# Substitutions in a nanobody against a Lewinellaceae acyl carrier protein

The starting design is a nanobody (VHH) with this sequence: EVQLVESGGGLVQPGRSLTLSCAASGFTFSISKLGWYRQAPGKQRELVAAISPTYPQYADSVKGRFTISRDNAKNSIYLQMNSLRPEDTALYYCAKLRDGILLGIYEEYYEYWGQGTQVTVSS

Its target is an acyl carrier protein from Lewinellaceae: MTNTTIQAPVSRSASLMHNLSTELRVPGHRLQSFTRLKDDLFLDPMDIKLLIAGLESKLEFYLTDEEMAQIETVGDIQTFFLR

Predicted starting complex, target first:
């Protein structure tokens, strides 16, 4: 009997993008690596800090202050969280 | 009772300036994010600019020409529109983003809307 309740392993990338899409309430196709957090998504600096803090907590993975300061795009989030 | 009342619209020649105002009441203004939308005839309503308690943001089409600002003492936001073009002709709306929403680009997350003020840019 195959276990019909087997949950497929969720990659860190898929987990990251799911959490981003859920938190931002944006369909995943709108979140490209080049998508700018401020200019395309209209997130202010406090919104970005809160978004990153939420991701850190959910993924149990924490960025340095320098990495946080360099985040401008979805691609930057991917770079730092998926290293 | 939440109210947003726009004013300052009018007919102007291309290249001129206008300032729009939006007076707000019925909610805690100082912690709210608000924005300006516009709708031209036959087009979808689009976000022009938004402002959090401390930070203004702009659509690419208006960067460098429009400036959004807020005055917490007067519970008001403003849109300074410079170098106006015929393509800026639209009904301009003030709107308040639902508390707890981070993303300010989707109009369905703006819970309160003013009646709009008309801006017409024509020779």
């Amino acid at each position: 009997m195959t276990n019909t309740t087997i949950q497929a392993p969720v990659s860190r990338s898929a987990s990251l993008m799911h959490n981003l899409s859920t938190e931002l309430r944006v369909p995943g196709h709108r979140l490209q690596s080049f998508t700018r957090l401020k200019d395309d998504l209209f997130l202010d600096p406090m919104d970005i800090k809160l978004l990153i803090a939420g991701l850190e907590s959910k993924l149990e993975f924490y960025l340095t202050d320098e990495e946080m300061a360099q985040i401008e795009t979805v691609g930057d989030i991917q770079t730092f969280f998926l290293r | 009772e939440v109210q947003l009342v726009e004013s300052g619209g009018g007919l102007v020649q291309p290249g001129r300036s206008l300032t729009l105002s939006c007076a707000a009441s019925g909610f805690t203004f100082s912690i709210s994010k608000l924005g300006w939308y516009r709708q031209a005839p036959g087009k979808q309503r689009e976000l022009v600019a938004a402002i959090s308690p401390t930070y203004p943001q702009y659509a690419d089409s208006v960067k460098g020409r429009f400036t959004i600002s807020r005055d917490n003492a007067k519970n008001s936001i403003y849109l300074q529109m410079n170098s106006l073009r015929p393509e800026d002709t639209a009904l301009y709306y003030c709107a308040k983003l639902r508390d707890g929403i981070l993303l300010g680009i989707y109009e369905e997350y703006y819970e309160y809307w003013g009646q709009g003020t008309q801006v017409t840019v024509s020779s």

Residues are numbered sequentially along each chain, not by an antibody scheme. The nanobody gathers its L47, A50, Q57 and I105 around target F42. Its CDR2 residues S52 and Y55 meet target D44, while CDR3 lies across target R25, V26, R30 and L41. Binder K33, D60 and K63 form salt bridges with target D47, R36 and D39, respectively.

All structures and binding effects here come from computation rather than experiment. Each variant is built on and compared with the reference, meaning the best design so far, initially the starting one. Substitutions are always in the binder.

1. Swapping in Y55A+Y58T is predicted to leave the nanobody a weaker binder. In the reference, Y55 rests against target D44 and P45, while Y58 only grazes target F42. The variant cannot be placed reliably on the target, so its contacts are unknown. Losing the ring at 55 is a plausible cause, but the two substitutions are not separated.

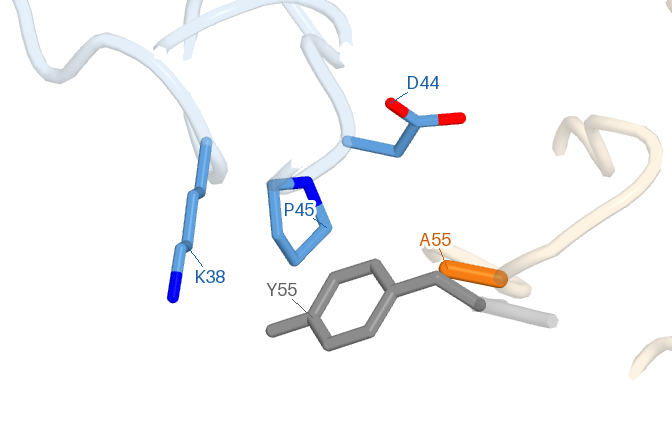
Y55A beside target K38, D44 and P45, with the old side chain gray, the new one orange and target residues blue. Only one of the repeated predictions is pictured each time, with dashes for its possible hydrogen bonds; the text follows the consensus of the predictions, so the two can differ.

2. As for Y58F+Y106Q, predicted binding is about like that of the reference, which stays. F58 remains at the margin of the interface. In CDR3, Y106 packs against target V26 and R30; glutamine keeps the first contact and trades the second for a hydrogen bond to the backbone of target R25. That gain may offset the lost packing.

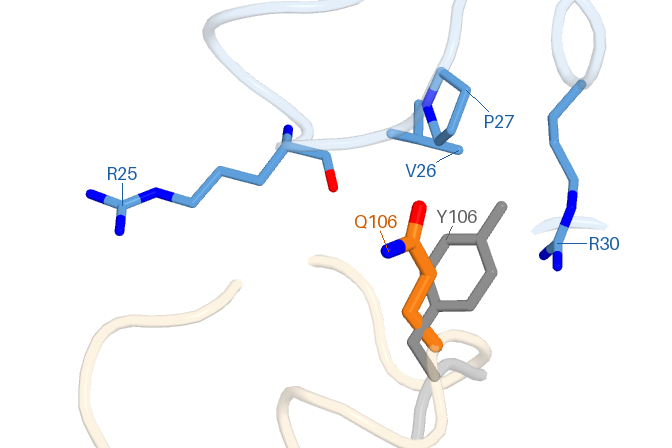
Y106Q with target R25, V26, P27 and R30.

3. When K33N+A59V is modeled, the complex is destabilized. K33 in CDR1 pairs with target D47, and A59 hardly reaches target F42. No dependable pose emerges for the variant. A short, neutral asparagine cannot make the salt bridge, which may explain the result, although the bulkier valine could contribute.

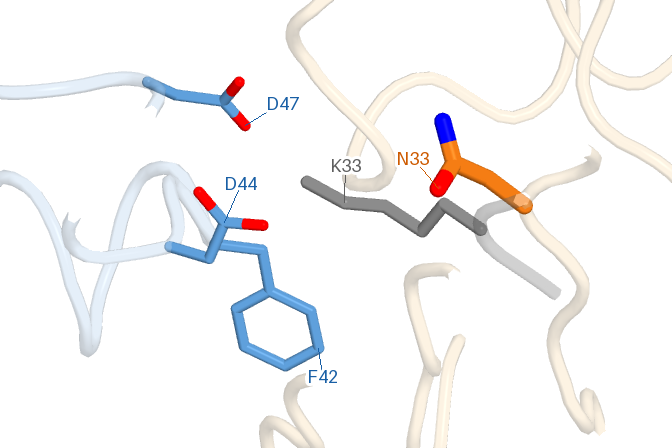
K33N with target F42, D44 and D47.

4. Q57G+Y109H probably makes little difference to computed binding, and the reference stays. Glycine gives up the hydrogen bonds from Q57 to the backbone of target K38 and L43, and histidine only brushes target R25, where tyrosine packed. The salt bridges of binder D60 and K63 also go. New contacts may compensate: Y55 hydrogen-bonds to target D39, and L102 reaches target L24.

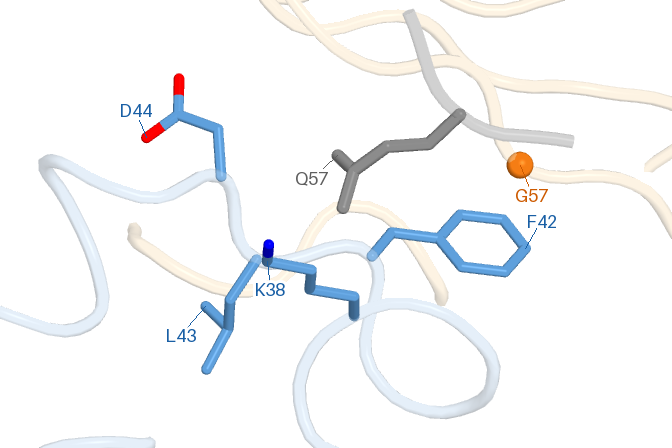
Q57G with target K38, F42, L43 and D44.

5. Swapping in I105A+Y109H is expected to make a stronger binder, and this becomes the reference. I105 lay against target D40, L41 and F42. Alanine keeps the last two contacts, and both it and binder G104 now form backbone-to-backbone hydrogen bonds with target L41. The smaller side chain may let the main chains approach. H109 retains packing on target R25 and adds a hydrogen bond to its backbone, so either substitution could be responsible.

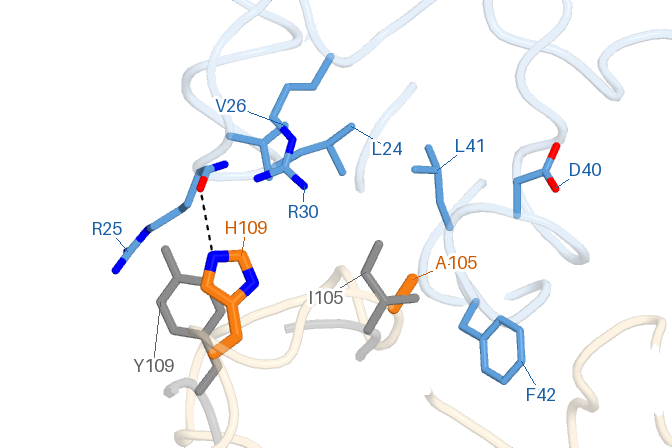
I105A+Y109H with target R25, D40, L41, F42 and their neighbors.

6. With Q57I, the nanobody is predicted to bind far more loosely. Isoleucine lies against target F42, L43 and D44 but cannot make glutamine's hydrogen bonds. Binder A50 also loses target F42, and L103 loses target L24. Since glycine was tolerated in variant 4, the missing hydrogen bonds are unlikely to be the whole explanation. Isoleucine's branch next to the backbone may fit poorly here.

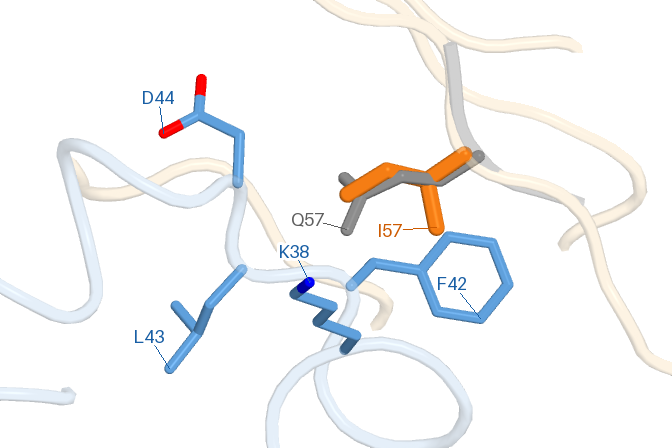
Q57I with target K38, F42, L43 and D44.

7. Modeling Y55N+E108N gives a greatly destabilized complex. N55 still meets target D44 but no longer covers target P45, and N108 loses the salt bridge that E108 makes with target R30. Binder Q57 also drops its bond to target K38, and L102 leaves target D47. Both the lost nonpolar cover and the lost charge pair could matter.

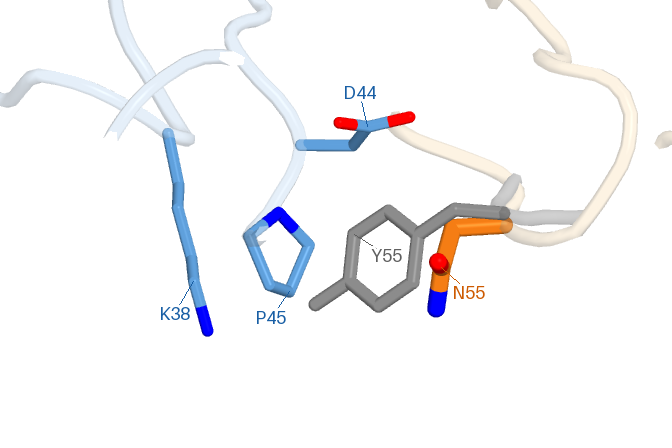
Y55N with target K38, D44 and P45.

8. G104A probably improves binding, by the prediction, and is carried forward. This CDR3 residue makes the same backbone hydrogen bond with target L41 before and after, so the contacts do not explain the gain. Alanine allows fewer backbone conformations than glycine and may help hold the loop in its bound shape.

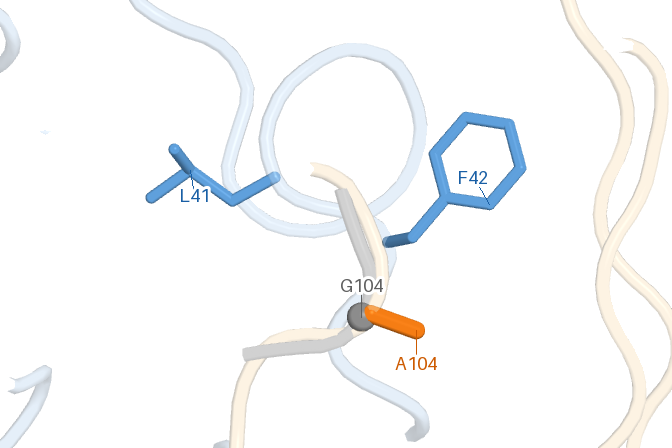
G104A with target L41 and F42.

9. Swapping in L103V+Y106F is predicted to strengthen binding, and both enter the reference. Valine keeps leucine's contacts with target L24, V26 and L41 and adds target L43. Phenylalanine keeps tyrosine's contacts with target V26 and R30 and adds target L41. Together they appear to fit this largely hydrophobic patch more closely, though neither can be credited alone.

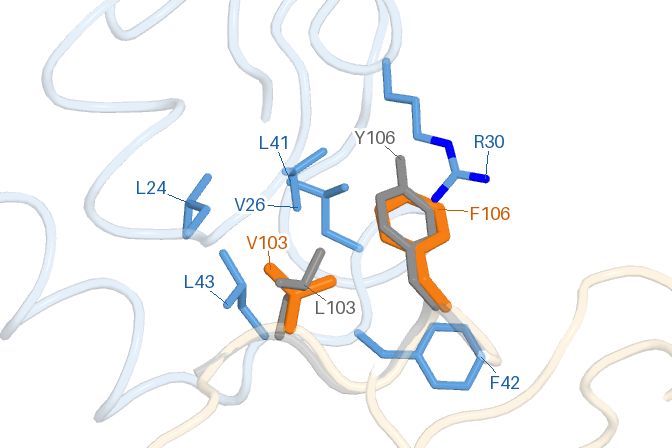
L103V+Y106F with target L24, V26, R30, L41, F42 and L43.

10. As for Q57M+F106Y, modeled binding roughly matches the reference, so neither is kept. Methionine replaces glutamine's hydrogen bonds with packing across target F42, L43 and D44. Isoleucine touched the same residues, which suggests that a flexible, unbranched chain is easier to accommodate. Tyrosine at 106 keeps all of phenylalanine's partners, and binder A104 gains a backbone hydrogen bond with target F42.

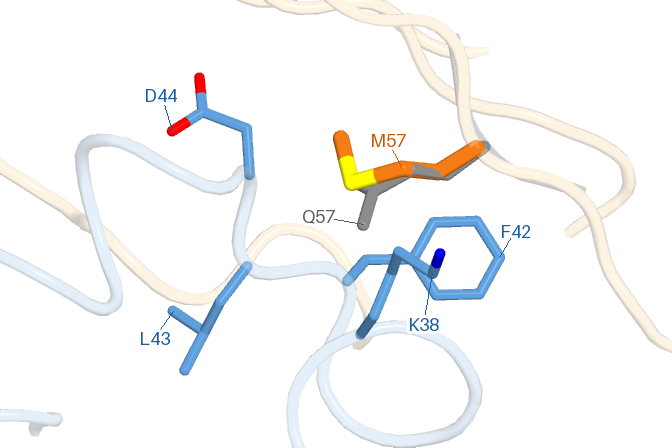
Q57M with target K38, F42, L43 and D44.

11. When Y55L+A105S is modeled, the stability of the complex is essentially unaffected, and the reference stands. Leucine covers target D44 and P45 as tyrosine does, so nonpolar bulk may be enough at 55. Serine stays small, preserves packing on target L41 and F42, and hydrogen-bonds to the backbone of target D40 and L41. Binder V103 loses its contact with target L43.

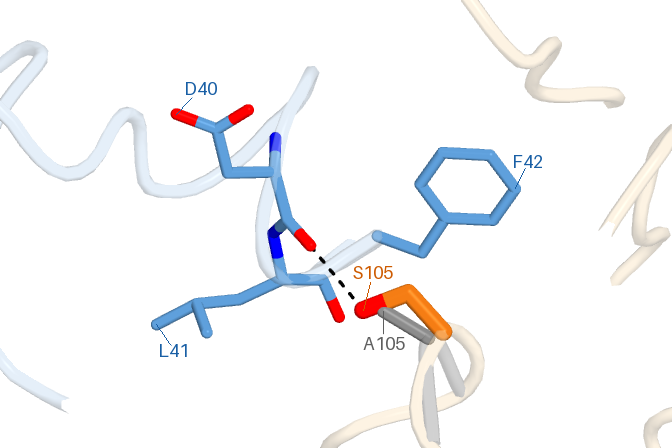
A105S with target D40, L41 and F42.

12. Q57K+I101L is expected to impair binding severely. Lysine still touches target F42 but lacks glutamine's bonds to the target backbone, while leucine at 101 rests on target R25 as isoleucine did. Packing of S52 on target D44 and of V103 on target L43 is lost. A positive charge with no partner at 57 is a plausible cause, but the pair does not isolate it.

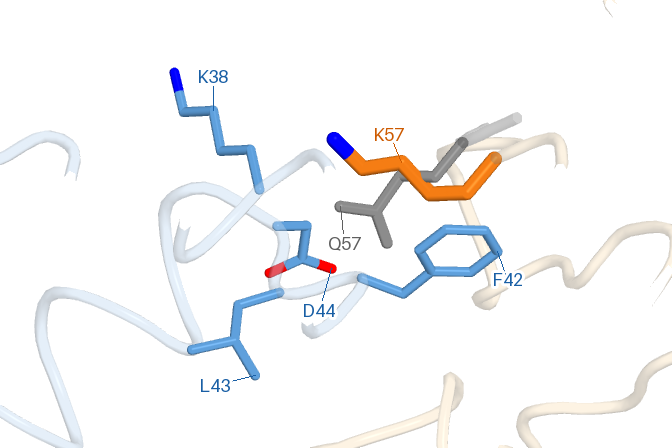
Q57K with target K38, F42, L43 and D44.

13. Swapping in S52G+L102D leaves a far weaker predicted binder. Glycine removes the hydroxyl that hydrogen-bonds to target D44. Aspartate at 102 exchanges leucine's packing on target D47 for a salt bridge with target R25, and binder I101 moves from that arginine to target L50 and L51. CDR3 seems to shift, so a new salt bridge may come at the expense of the surrounding fit.

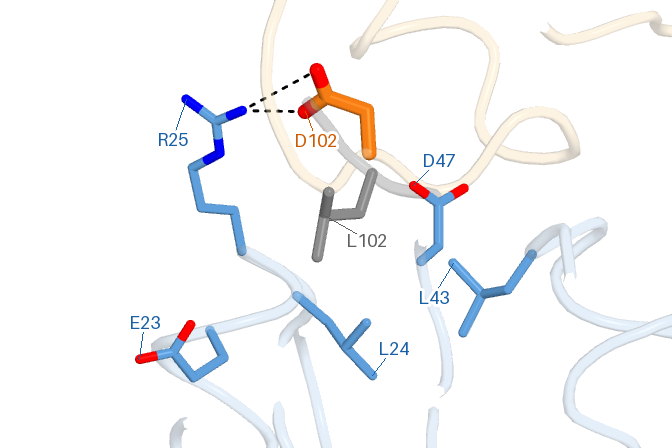
L102D with target E23, L24, R25, L43 and D47.

14. With Y58R+V103A, the nanobody is computed to bind much like the reference, which is retained. Arginine, like tyrosine, only skims target F42. Alanine at 103 keeps target L41 but lets go of target L24, V26 and L43. A new backbone hydrogen bond between binder A104 and target F42 may make up for the reduced packing.

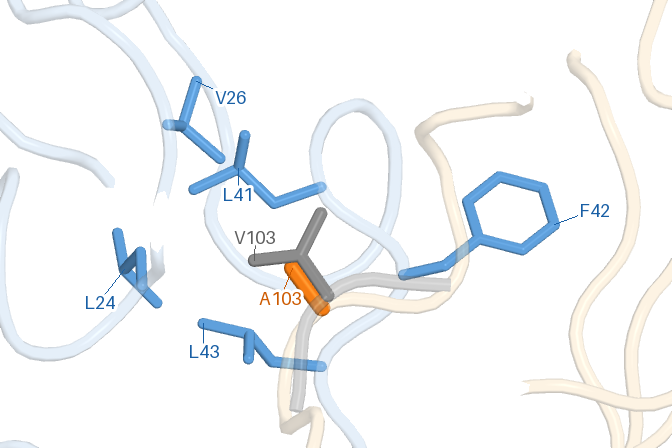
V103A with target L24, V26, L41, F42 and L43.

15. Modeling S52Y+E108W gives a destabilized complex. Tyrosine loses serine's hydrogen bond to target D44, and tryptophan loses glutamate's salt bridge with target R30. Neither ring makes more than glancing contact with the target, so two specific polar interactions seem to be given up for very little packing.

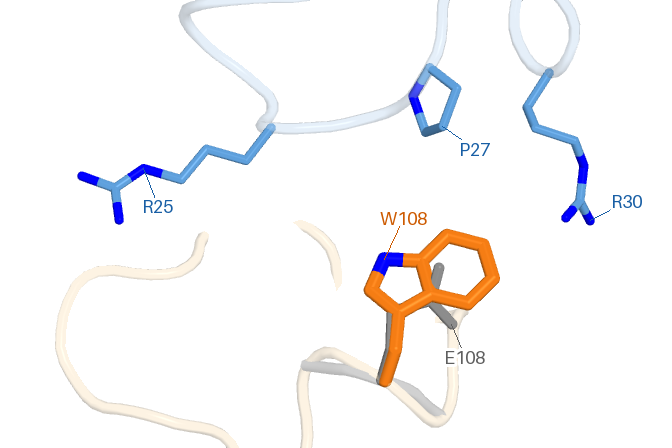
E108W with target R25, P27 and R30.

16. S52R+E108D probably impairs binding, according to the model. In place of serine's hydrogen bond, arginine forms salt bridges with target D44 and D47 and bonds to the backbone of target F42. However, binder K33 loses its own bridge to target D47, perhaps displaced by the arginine. Aspartate at 108 keeps glutamate's charge but is apparently too short to hold target R30.

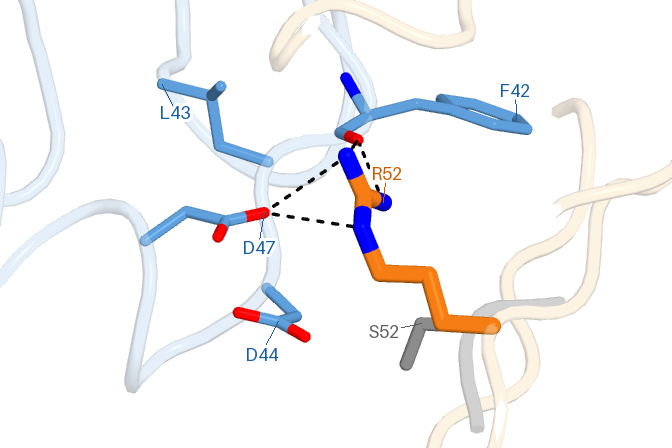
S52R with target F42, L43, D44 and D47.

17. Swapping in Y58G+F106P is predicted to weaken binding greatly. Phenylalanine lay against target V26, R30 and L41, whereas proline scarcely reaches the valine. Neighboring binder A105 loses its backbone bond to target L41 and its packing on target F42, suggesting that proline distorts the loop. Position 58 stays peripheral, although glycine there could loosen CDR2.

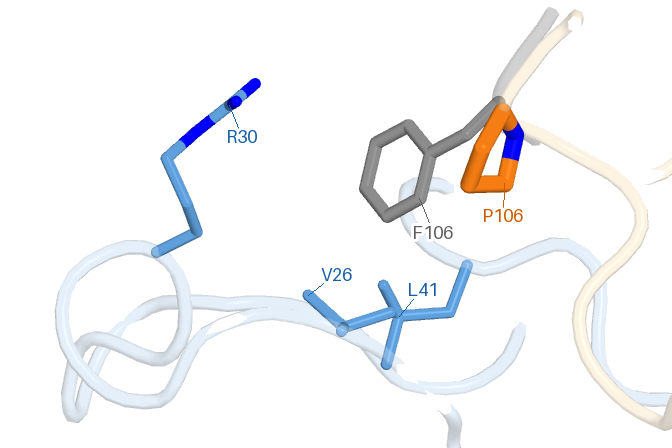
F106P with target V26, R30 and L41.

18. As for V103I, the nanobody is expected to bind more loosely. Isoleucine keeps valine's contacts with target L24, V26 and L41 but loses target L43. Binder L102 gains target L24, while H109 stops packing on target R25. The extra carbon may keep CDR3 from settling as closely, consistent with the equally large leucine also missing target L43.

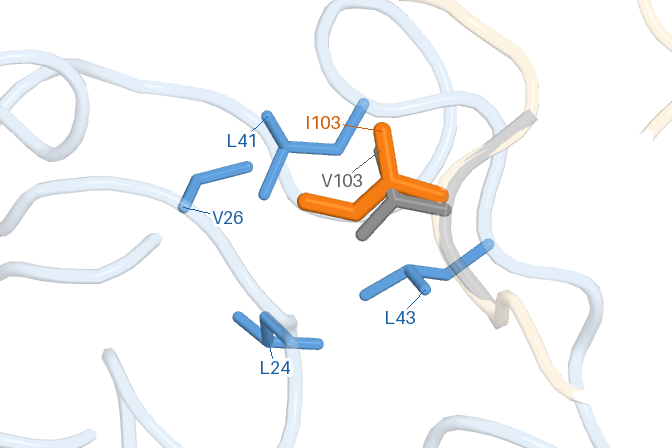
V103I with target L24, V26, L41 and L43.

The best design overall is variant 9, which carries L103V+G104A+I105A+Y106F+Y109H, all in CDR3. Its predicted binding is far better than that of the starting design, and its interface is modeled with confidence.

Its sequence is: EVQLVESGGGLVQPGRSLTLSCAASGFTFSISKLGWYRQAPGKQRELVAAISPTYPQYADSVKGRFTISRDNAKNSIYLQMNSLRPEDTALYYCAKLRDGILVAAFEEHYEYWGQGTQVTVSS

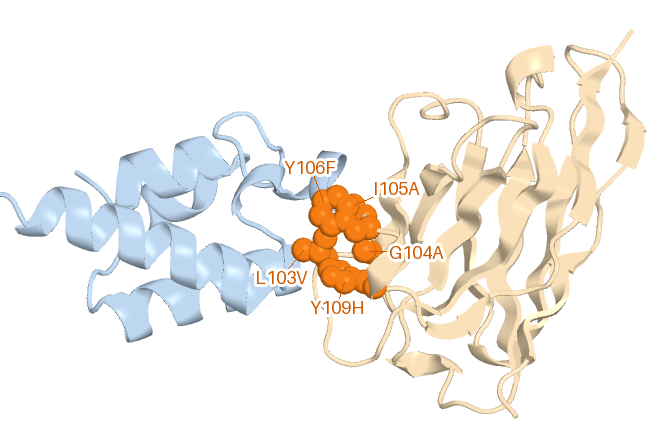
The whole final complex, with the target pale blue, the binder pale orange and side chains that differ from the start as orange spheres.

Against this target, the predictions favor a compact, mostly nonpolar CDR3 stretch lying on target L24, V26 and L41 through L43, with backbone hydrogen bonds to target L41. Alanine is preferred to glycine at binder 104, the only gain traced to a single substitution. The favored designs also have a small residue at 105 (alanine or serine), valine or alanine at 103, an aromatic ring at 106, and histidine at 109 against target R25.

Around that patch, the predictions favor keeping binder K33 for target D47, S52 for target D44, E108 for target R30, and tyrosine or leucine at 55 over target P45, although this evidence comes from paired substitutions. Binder L47, A50 and Q57 surround target F42. Glutamine suits position 57, and variants with methionine or glycine there hold level. Binder position 58 contributes little direct contact.

The clearest things to avoid are isoleucine at binder 57 or 103, each unfavorable by itself. Lysine at 57, aspartate at 102, proline at 106, short side chains at 55, and glycine or bulky residues at 52 are also suspect, since each appears only in variants with weaker predicted binding.